# Mutating an antibody Fv against a glutaredoxin-like protein

The surface covered by this antibody Fv lay on a glutaredoxin-like protein from Desulfobulbales, across the start of a helix, the loop leading into it, and a neighbouring helix and loop. All structures and binding effects here were computed, and none is an experimental finding.

Target: MSQVEKDISQQRQQPEIHLLTLSTCFFCSTLKRQLKEAGFQYSYTDLDLLPESERDKQIEELREFNPEESFPVIIIDNVAIVGYQEERIKKELGLS

Starting Fv: VH: EVQLVESGGGLVQPGGSLRLSCAASGFTFRWSDMTWVRQAPGKGLEWVSVIANPSNTYYADSVKGRFTISRHNSKNTLFLQMNSLRAEDTAVYYCARSGYRTGMDVWGQGTTVTVSS VL: DIQMTQSPSSLSASVGDRVTITCRASQSVSDYLNWYQQKPGKAPKLLIFAASNLHTGAPSRFSGSGSGTDFTLTISSLQPEDFATYYCQQAYSGLPFTFGQGTKLEIK

Predicted starting complex, target first:
Amino acid sequence: MSQVEKDISQQRQQPEIHLLTLSTCFFCSTLKRQLKEAGFQYSYTDLDLLPESERDKQIEELREFNPEESFPVIIIDNVAIVGYQEERIKKELGLS
Amino acid sequence: EVQLVESGGGLVQPGGSLRLSCAASGFTFRWSDMTWVRQAPGKGLEWVSVIANPSNTYYADSVKGRFTISRHNSKNTLFLQMNSLRAEDTAVYYCARSGYRTGMDVWGQGTTVTVSS
Amino acid sequence: DIQMTQSPSSLSASVGDRVTITCRASQSVSDYLNWYQQKPGKAPKLLIFAASNLHTGAPSRFSGSGSGTDFTLTISSLQPEDFATYYCQQAYSGLPFTFGQGTKLEIK
């Protein structure tokens, strides 16, 4: 397998990951570091750093599945996990 | 104004129990991770426990199974239930709030727990 | 657990001196390293977060540097109110949090 083929194969195996986080949240920071150390690419939005109107809009959009405003929320290929559910997150990422 | 005020410290015999409280004001309590840190007389700082949302809790090995951290979000109150107390639990207990990048940016004044026969 | 070792354990210095305190982690904590100042009978106060960021209200003579395992707190020109005990603390994904043993800064 050429280096180009290995790089493409590895990139295609990675899930799409987006985090909804708070900049002050310990487990949000923990999750970001764990993902980076495991070599996953991810994007994130720190809700508490957004302008108030955009923050409130995003909280409202989450209300149906996150009524307690629990963070982090990790979205893996459109599957949302609310809170730092370590074992479930590892399972969805193939790390356990 | 952001404030944390601890209470509930006192003198207790080994094997006894105490419940510490931390009253919070001036910030969105339910979004904040809250921490207990203790300091034995003449010693350095020792992390005890953290509680974050949704309800994840973690404990130092020295207190696992004996201490329980909890919170009542609608009353802006953090708790530490301390059971099976030992002499080495003697310390000033501080509550603290996580700030940006998890630096503890607000601390209470501390409450003193003394475990002695 | 991640162990944090501060050096020196104590030092004496004069007003106006440049002071350097170091902190070493037993494994990488990236930039998740905080510094606190504590005066006798008082709660700690946050000085530096994320290795190098000055906390709001902390004097500009304080600075932090480092990443990974080796970190430094510097006071560029010591003032009378800076005589205190200083603690580093890792806030990395490793639980529990751990503090260094402290560095007591005394007047010479």

Numbering runs sequentially along each chain. Antibody residues are marked heavy or light; all others are the target's. Each variant was built on, and compared with, the best design so far, called the reference.

## Light p.Ser93Tyr

Light p.Ser93Tyr was predicted to make the Fv bind worse. The CDR-L3 serine had only grazed Thr30 and Gln34, and with tyrosine the complex could not be placed reliably. The ring may have been too bulky for this edge.

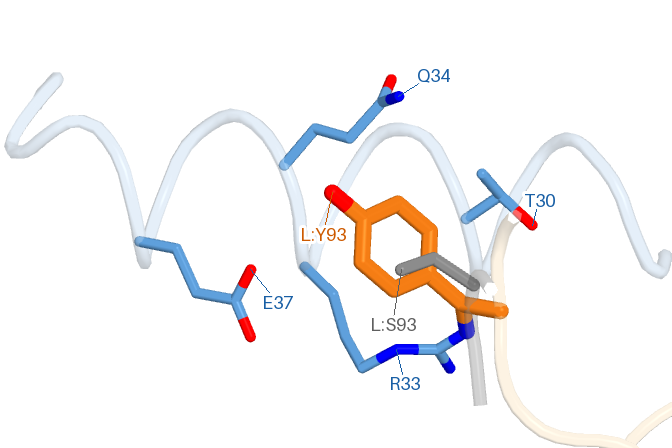
Light p.Ser93Tyr near Thr30, Arg33, Gln34 and Glu37, with the old side chain gray, the new one orange and target residues blue. In every panel, a dashed line is a polar contact in that particular model; some don't hold up in repeat predictions, and the text doesn't count them.

## Heavy p.Ser98Asp

Heavy p.Ser98Asp was flagged as a predicted affinity gain and became the reference. Either CDR-H3 side chain merely brushed Thr24, but the pose shifted. Heavy Trp31, Ser32 and Asp33 gained hydrogen bonds to Thr24, while heavy Ala52 and Tyr58 left Phe27 and heavy Pro54 left Ser70. The benefit therefore seemed indirect.

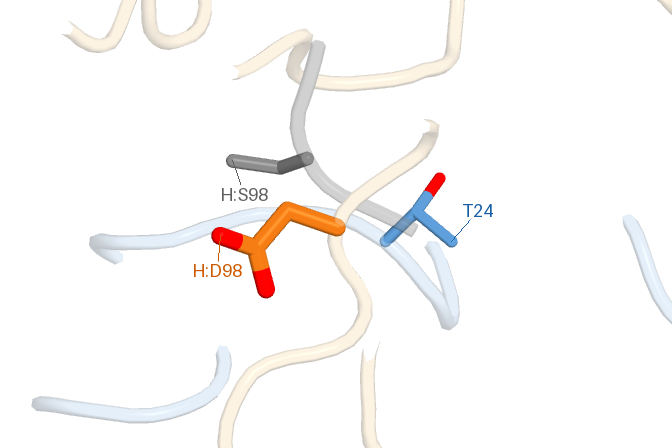
Heavy p.Ser98Asp beside Thr24.

## Heavy p.Gly99Pro and light p.Tyr92Arg

When heavy p.Gly99Pro and light p.Tyr92Arg were applied, predicted binding fell sharply, leaving no dependable pose. The CDR-H3 glycine had skimmed Ser23 and Thr24, and the CDR-L3 tyrosine had packed against and hydrogen-bonded to Arg33 and Glu37. Proline could have strained the loop, or arginine repelled Arg33.

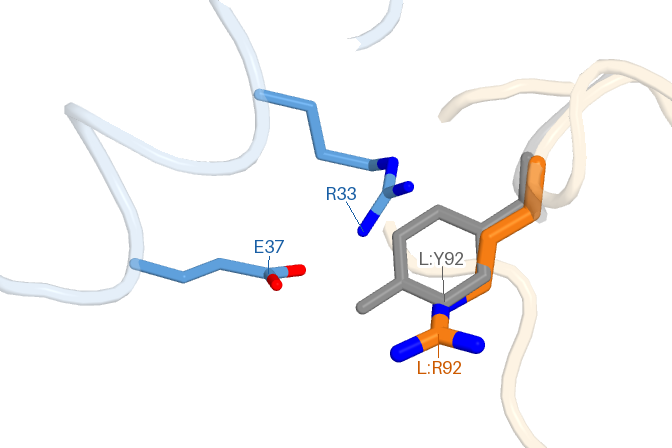
Light p.Tyr92Arg near Arg33 and Glu37, overlaid on the reference pose.

## Heavy p.Pro54Arg

Computed against the reference, heavy p.Pro54Arg was strongly negative for binding. This CDR-H2 proline had no stable target contact, so lost contacts could not explain why the pose became uncertain. Its rigid ring may have shaped the loop.

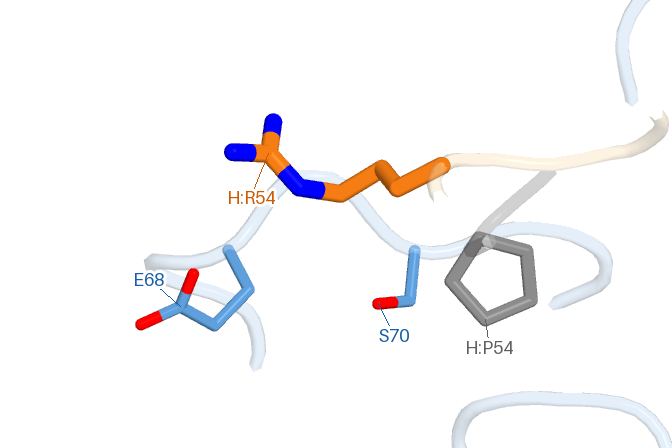
Heavy p.Pro54Arg near Glu68 and Ser70.

## Heavy p.Asp98Glu

Heavy p.Asp98Glu was a large predicted loss for binding. Aspartate had only brushed Thr24, yet glutamate left the pose unresolved. With charge unchanged, the extra length was the likely problem.

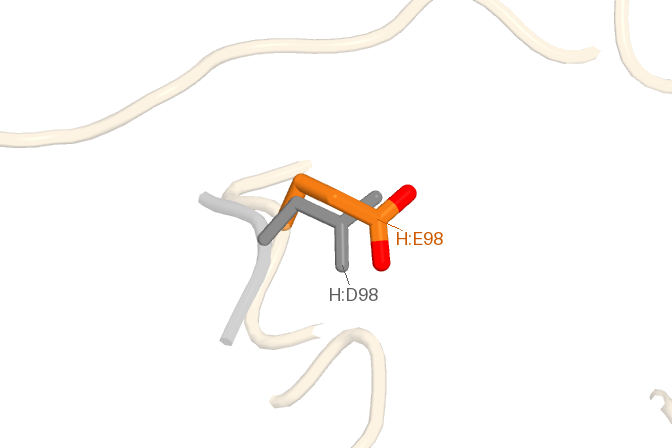
Heavy p.Asp98Glu, with no target residue close enough to draw.

## Heavy p.Trp31Tyr and p.Asp33Glu

Heavy p.Trp31Tyr with p.Asp33Glu gave a much worse predicted binder, without a reliable pose. In CDR-H1, tryptophan had lain against Leu22, Asp48, Arg55, Ile59 and Glu69, hydrogen-bonding to Glu69 and Thr24. Aspartate had touched Thr24 and Cys25 and bonded to the Phe26 backbone. This variant could not separate the two mutations.

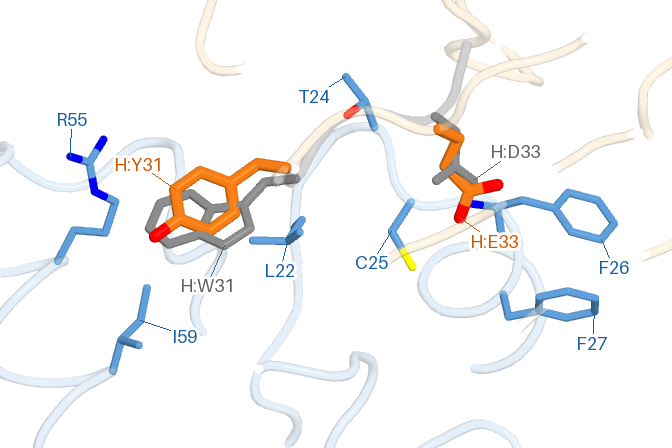
Heavy p.Trp31Tyr and p.Asp33Glu among Leu22, Thr24, Phe26, Phe27, Arg55 and Ile59.

## Heavy p.Asp98Leu and light p.Leu95Pro

Heavy p.Asp98Leu and light p.Leu95Pro made the Fv bind better in the model, and both were carried forward. Heavy Leu98 lightly touched Phe26 as well as Thr24, and light Pro95 in CDR-L3 packed against Phe26, where the leucine had lacked a stable contact. The CDR-H2 contacts with Phe27 and Ser70 returned as the CDR-H1 bonds to Thr24 disappeared. Nonpolar cover for the phenylalanines plausibly helped, though neither mutation was isolated.

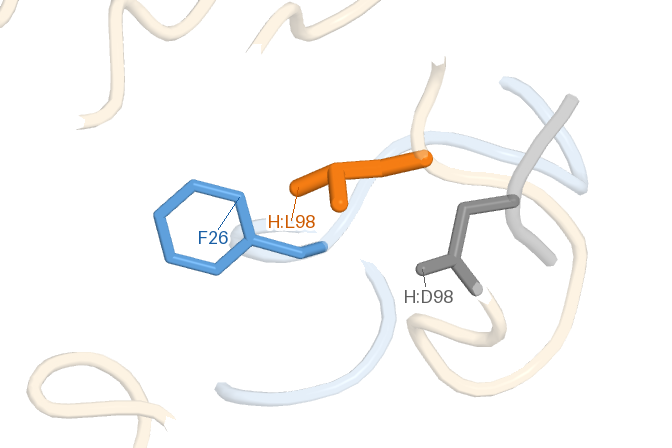
Heavy p.Asp98Leu beside Phe26.

## Heavy p.Asp33Phe and p.Asn53Tyr

Heavy p.Asp33Phe with p.Asn53Tyr raised a flag for a large predicted affinity loss. Aspartate had hydrogen-bonded to the Phe26 backbone, and the CDR-H2 asparagine to the backbone of Glu69 and Phe71. No credible pose emerged, perhaps because bulky rings had replaced compact polar groups facing the main chain.

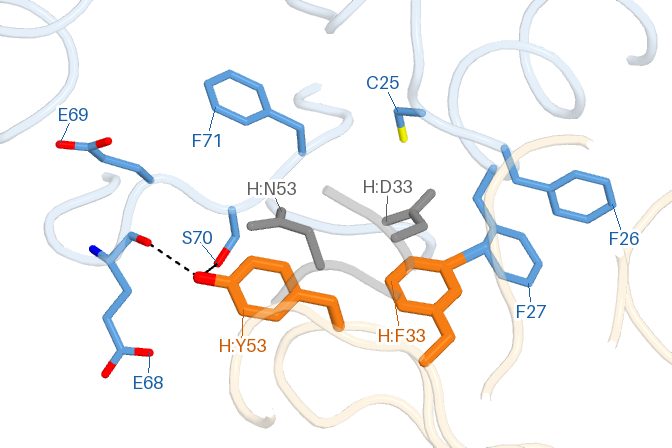
Heavy p.Asp33Phe and p.Asn53Tyr near Phe26, Phe27, Glu69, Ser70 and Phe71.

## Heavy p.Asp33Met

With heavy p.Asp33Met applied, expected binding dropped steeply and the pose became uncertain. Methionine could not replace the carboxylate's hydrogen bond to the Phe26 backbone. Exposed amides at the start of a helix favor good acceptors, which probably explained the loss.

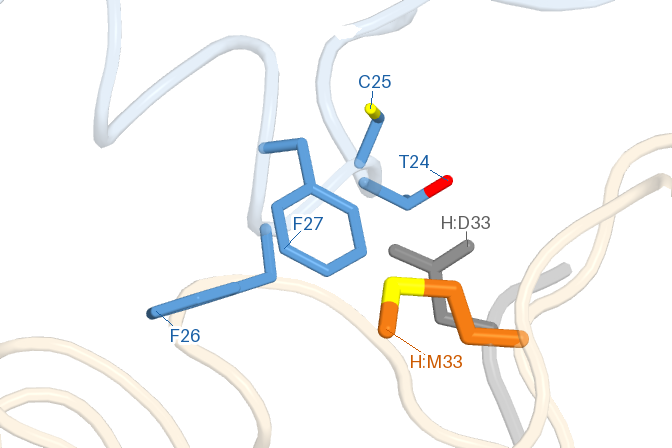
Heavy p.Asp33Met beside Thr24, Cys25, Phe26 and Phe27.

## Heavy p.Asn56Thr and light p.Ala91Ile

Heavy p.Asn56Thr with light p.Ala91Ile computed as positive for binding and became the reference. In CDR-H2, the asparagine had rested on Phe27, whereas threonine packed against Tyr84 and bonded to its backbone. In CDR-L3, isoleucine reached Phe26, which alanine had not stably touched. Heavy Asp33 and Val50 gained Phe27, while heavy Thr102 and light Pro95 lost Phe26 and light Tyr32 lost Arg33. Either new anchor might have supplied the gain.

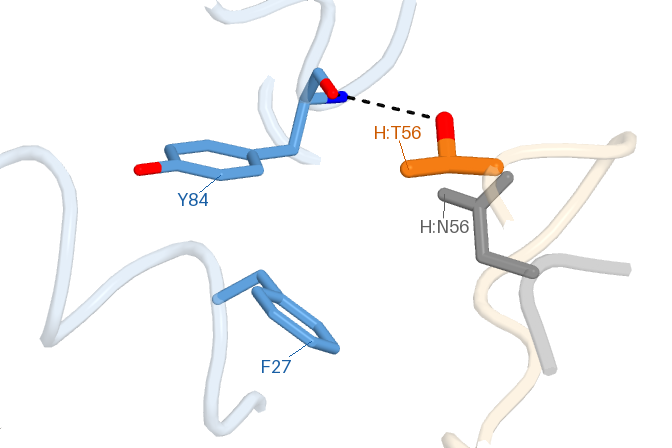
Heavy p.Asn56Thr near Phe27 and Tyr84.

## Heavy p.Asp33Phe and p.Asn53Tyr on the updated reference

Heavy p.Asp33Phe with p.Asn53Tyr was again a severe predicted loss, with no trustworthy pose. Aspartate had still held the Phe26 backbone, and asparagine had now bonded to Ser70 and the Glu68 backbone. The altered surroundings apparently suited the rings no better.

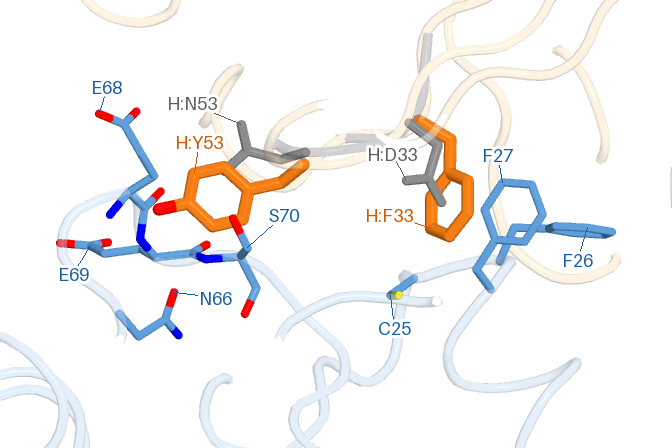
Heavy p.Asp33Phe and p.Asn53Tyr near Phe26, Phe27, Glu68 and Ser70, overlaid on the reference pose.

## Light p.Tyr92Ser

Light p.Tyr92Ser brought essentially no change in predicted binding, so the reference stayed. Serine lost the ring's packing against Arg33 but kept the hydrogen bond made by its own backbone. Heavy Trp31 picked up Phe71, and heavy Asp33 the Phe27 backbone. The ring appeared dispensable.

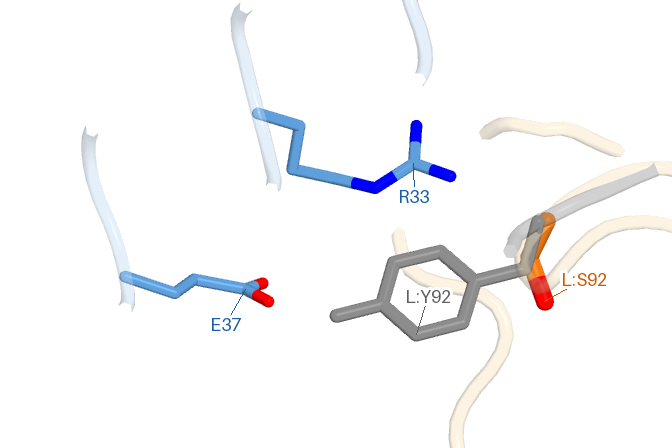
Light p.Tyr92Ser near Arg33 and Glu37.

## Heavy p.Trp31Phe and p.Leu98Ser

Heavy p.Trp31Phe and p.Leu98Ser were predicted to make the Fv bind far worse. Phenylalanine kept Leu22 and reached Asp48, Arg55 and Thr24, but lost Ile59 and, lacking the indole NH, the bond to Glu69. Serine gave up leucine's packing against Phe26, and heavy Asp33 and Val50 left Phe27. Both mutations could have contributed.

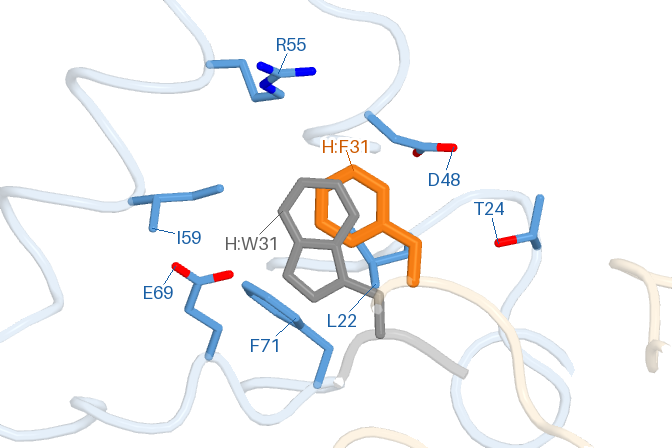
Heavy p.Trp31Phe among Leu22, Thr24, Asp48, Arg55, Ile59 and Glu69.

## Heavy p.Trp31Leu and p.Asp33Glu

The flag on heavy p.Trp31Leu with p.Asp33Glu was a large predicted affinity loss. Leucine touched Leu22 and Phe71 but lost Ile59 and the Glu69 bond, and heavy Asn53 released Glu68. Glutamate packed against Cys25, Phe26 and Phe27 and bonded to the backbone of both phenylalanines. Its richer contacts pointed to the missing tryptophan as the likelier cause.

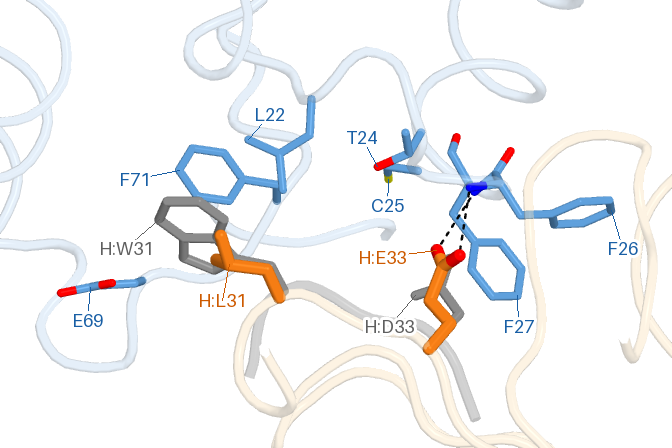
Heavy p.Trp31Leu and p.Asp33Glu near Leu22, Cys25, Phe26, Phe27, Glu69 and Phe71.

## Heavy p.Tyr58Val

Applying heavy p.Tyr58Val lowered predicted binding. The CDR-H2 tyrosine had packed against Phe27, which valine seemed too short to reach. Heavy Asn53 also lost its Ser70 bond, and new contacts from heavy Pro54 to Glu68 and light Tyr32 to Arg33 did not compensate.

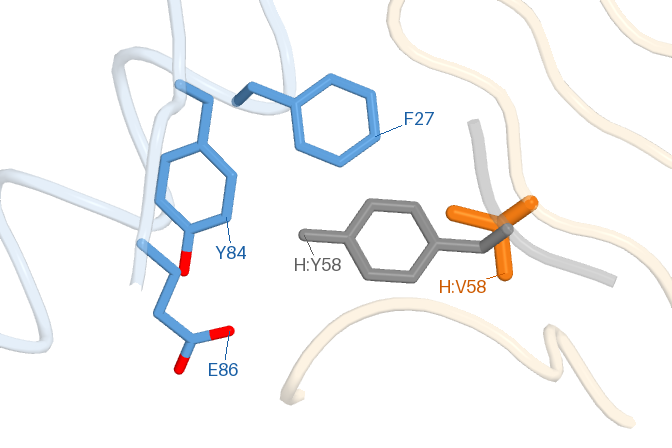
Heavy p.Tyr58Val near Phe27, Tyr84 and Glu86.

## Heavy p.Asp33Glu

Computed on its own, heavy p.Asp33Glu was positive for binding and was carried forward. Glutamate kept the Phe26 backbone bond, added one to the Phe27 backbone and extended its packing to Cys25 and Phe26. The longer acid probably capped the helix more fully. This implicated the tryptophan replacements in the earlier losses with heavy Glu33, most directly leucine, which was tested on the same reference.

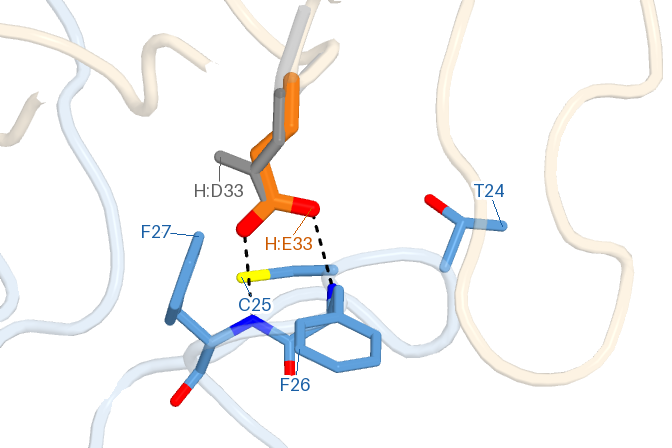
Heavy p.Asp33Glu against Cys25, Phe26 and Phe27.

## Heavy p.Arg30Leu and p.Glu33Asp

Heavy p.Arg30Leu with p.Glu33Asp was a major predicted loss for binding. In CDR-H1, leucine still touched Glu69 but could not form arginine's salt bridge, while aspartate surrendered the Phe27 backbone bond. Heavy Asn53 lost its packing against Ser70, and heavy framework Asn73 its bond to Glu68. The reversion undid the previous gain, and the missing charge probably deepened the drop.

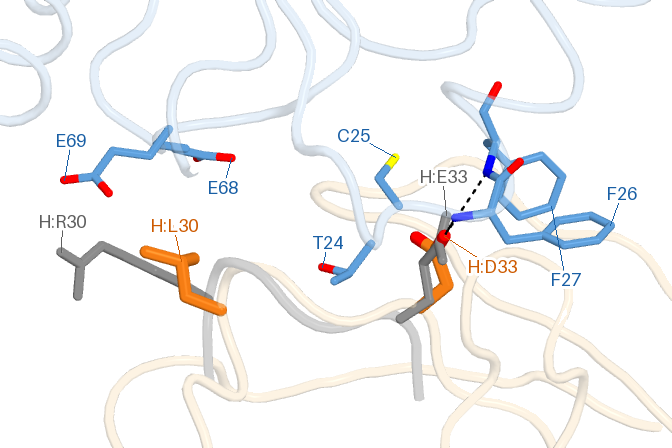
Heavy p.Arg30Leu and p.Glu33Asp near Cys25, Phe26, Phe27, Glu68 and Glu69.

## The resulting Fv

The best design carried heavy p.Asp33Glu, p.Asn56Thr and p.Ser98Leu, with light p.Ala91Ile and p.Leu95Pro. It was predicted to bind far better than the start, with a confidently modelled interface.

Final Fv: VH: EVQLVESGGGLVQPGGSLRLSCAASGFTFRWSEMTWVRQAPGKGLEWVSVIANPSTTYYADSVKGRFTISRHNSKNTLFLQMNSLRAEDTAVYYCARLGYRTGMDVWGQGTTVTVSS VL: DIQMTQSPSSLSASVGDRVTITCRASQSVSDYLNWYQQKPGKAPKLLIFAASNLHTGAPSRFSGSGSGTDFTLTISSLQPEDFATYYCQQIYSGPPFTFGQGTKLEIK

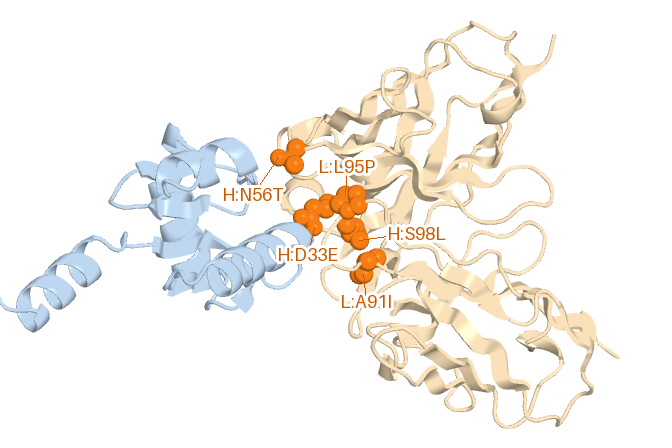
The final complex, with the target pale blue, the Fv pale orange and side chains that differ from the start as orange spheres.

## What the target wanted

The predictions favored nonpolar and aromatic cover for the target's adjacent phenylalanines: heavy Leu98 and light Ile91 and Phe97 on Phe26, and heavy Val50, Ala52 and Tyr58 and light Pro95 on Phe27. The backbone of those phenylalanines favored an acid at heavy 33, with glutamate ahead of aspartate.

Heavy Trp31 offered a broad ring for Leu22, Arg55, Ile59 and Phe71, plus a hydrogen bond to Glu69, which also paired with the positive heavy Arg30. Compact polar side chains suited Ser70 (heavy Asn53) and Tyr84 (heavy Thr56), while heavy Tyr100 lay against Thr24 and Ser29.

The predictions disfavored methionine at heavy 33, arginine at heavy 54, glutamate at heavy 98, valine at heavy 58 and tyrosine at light 93. On evidence from paired mutations only, they also argued against replacing heavy Arg30 or Trp31, placing rings at heavy 33 and 53, or combining heavy Pro99 with light Arg92.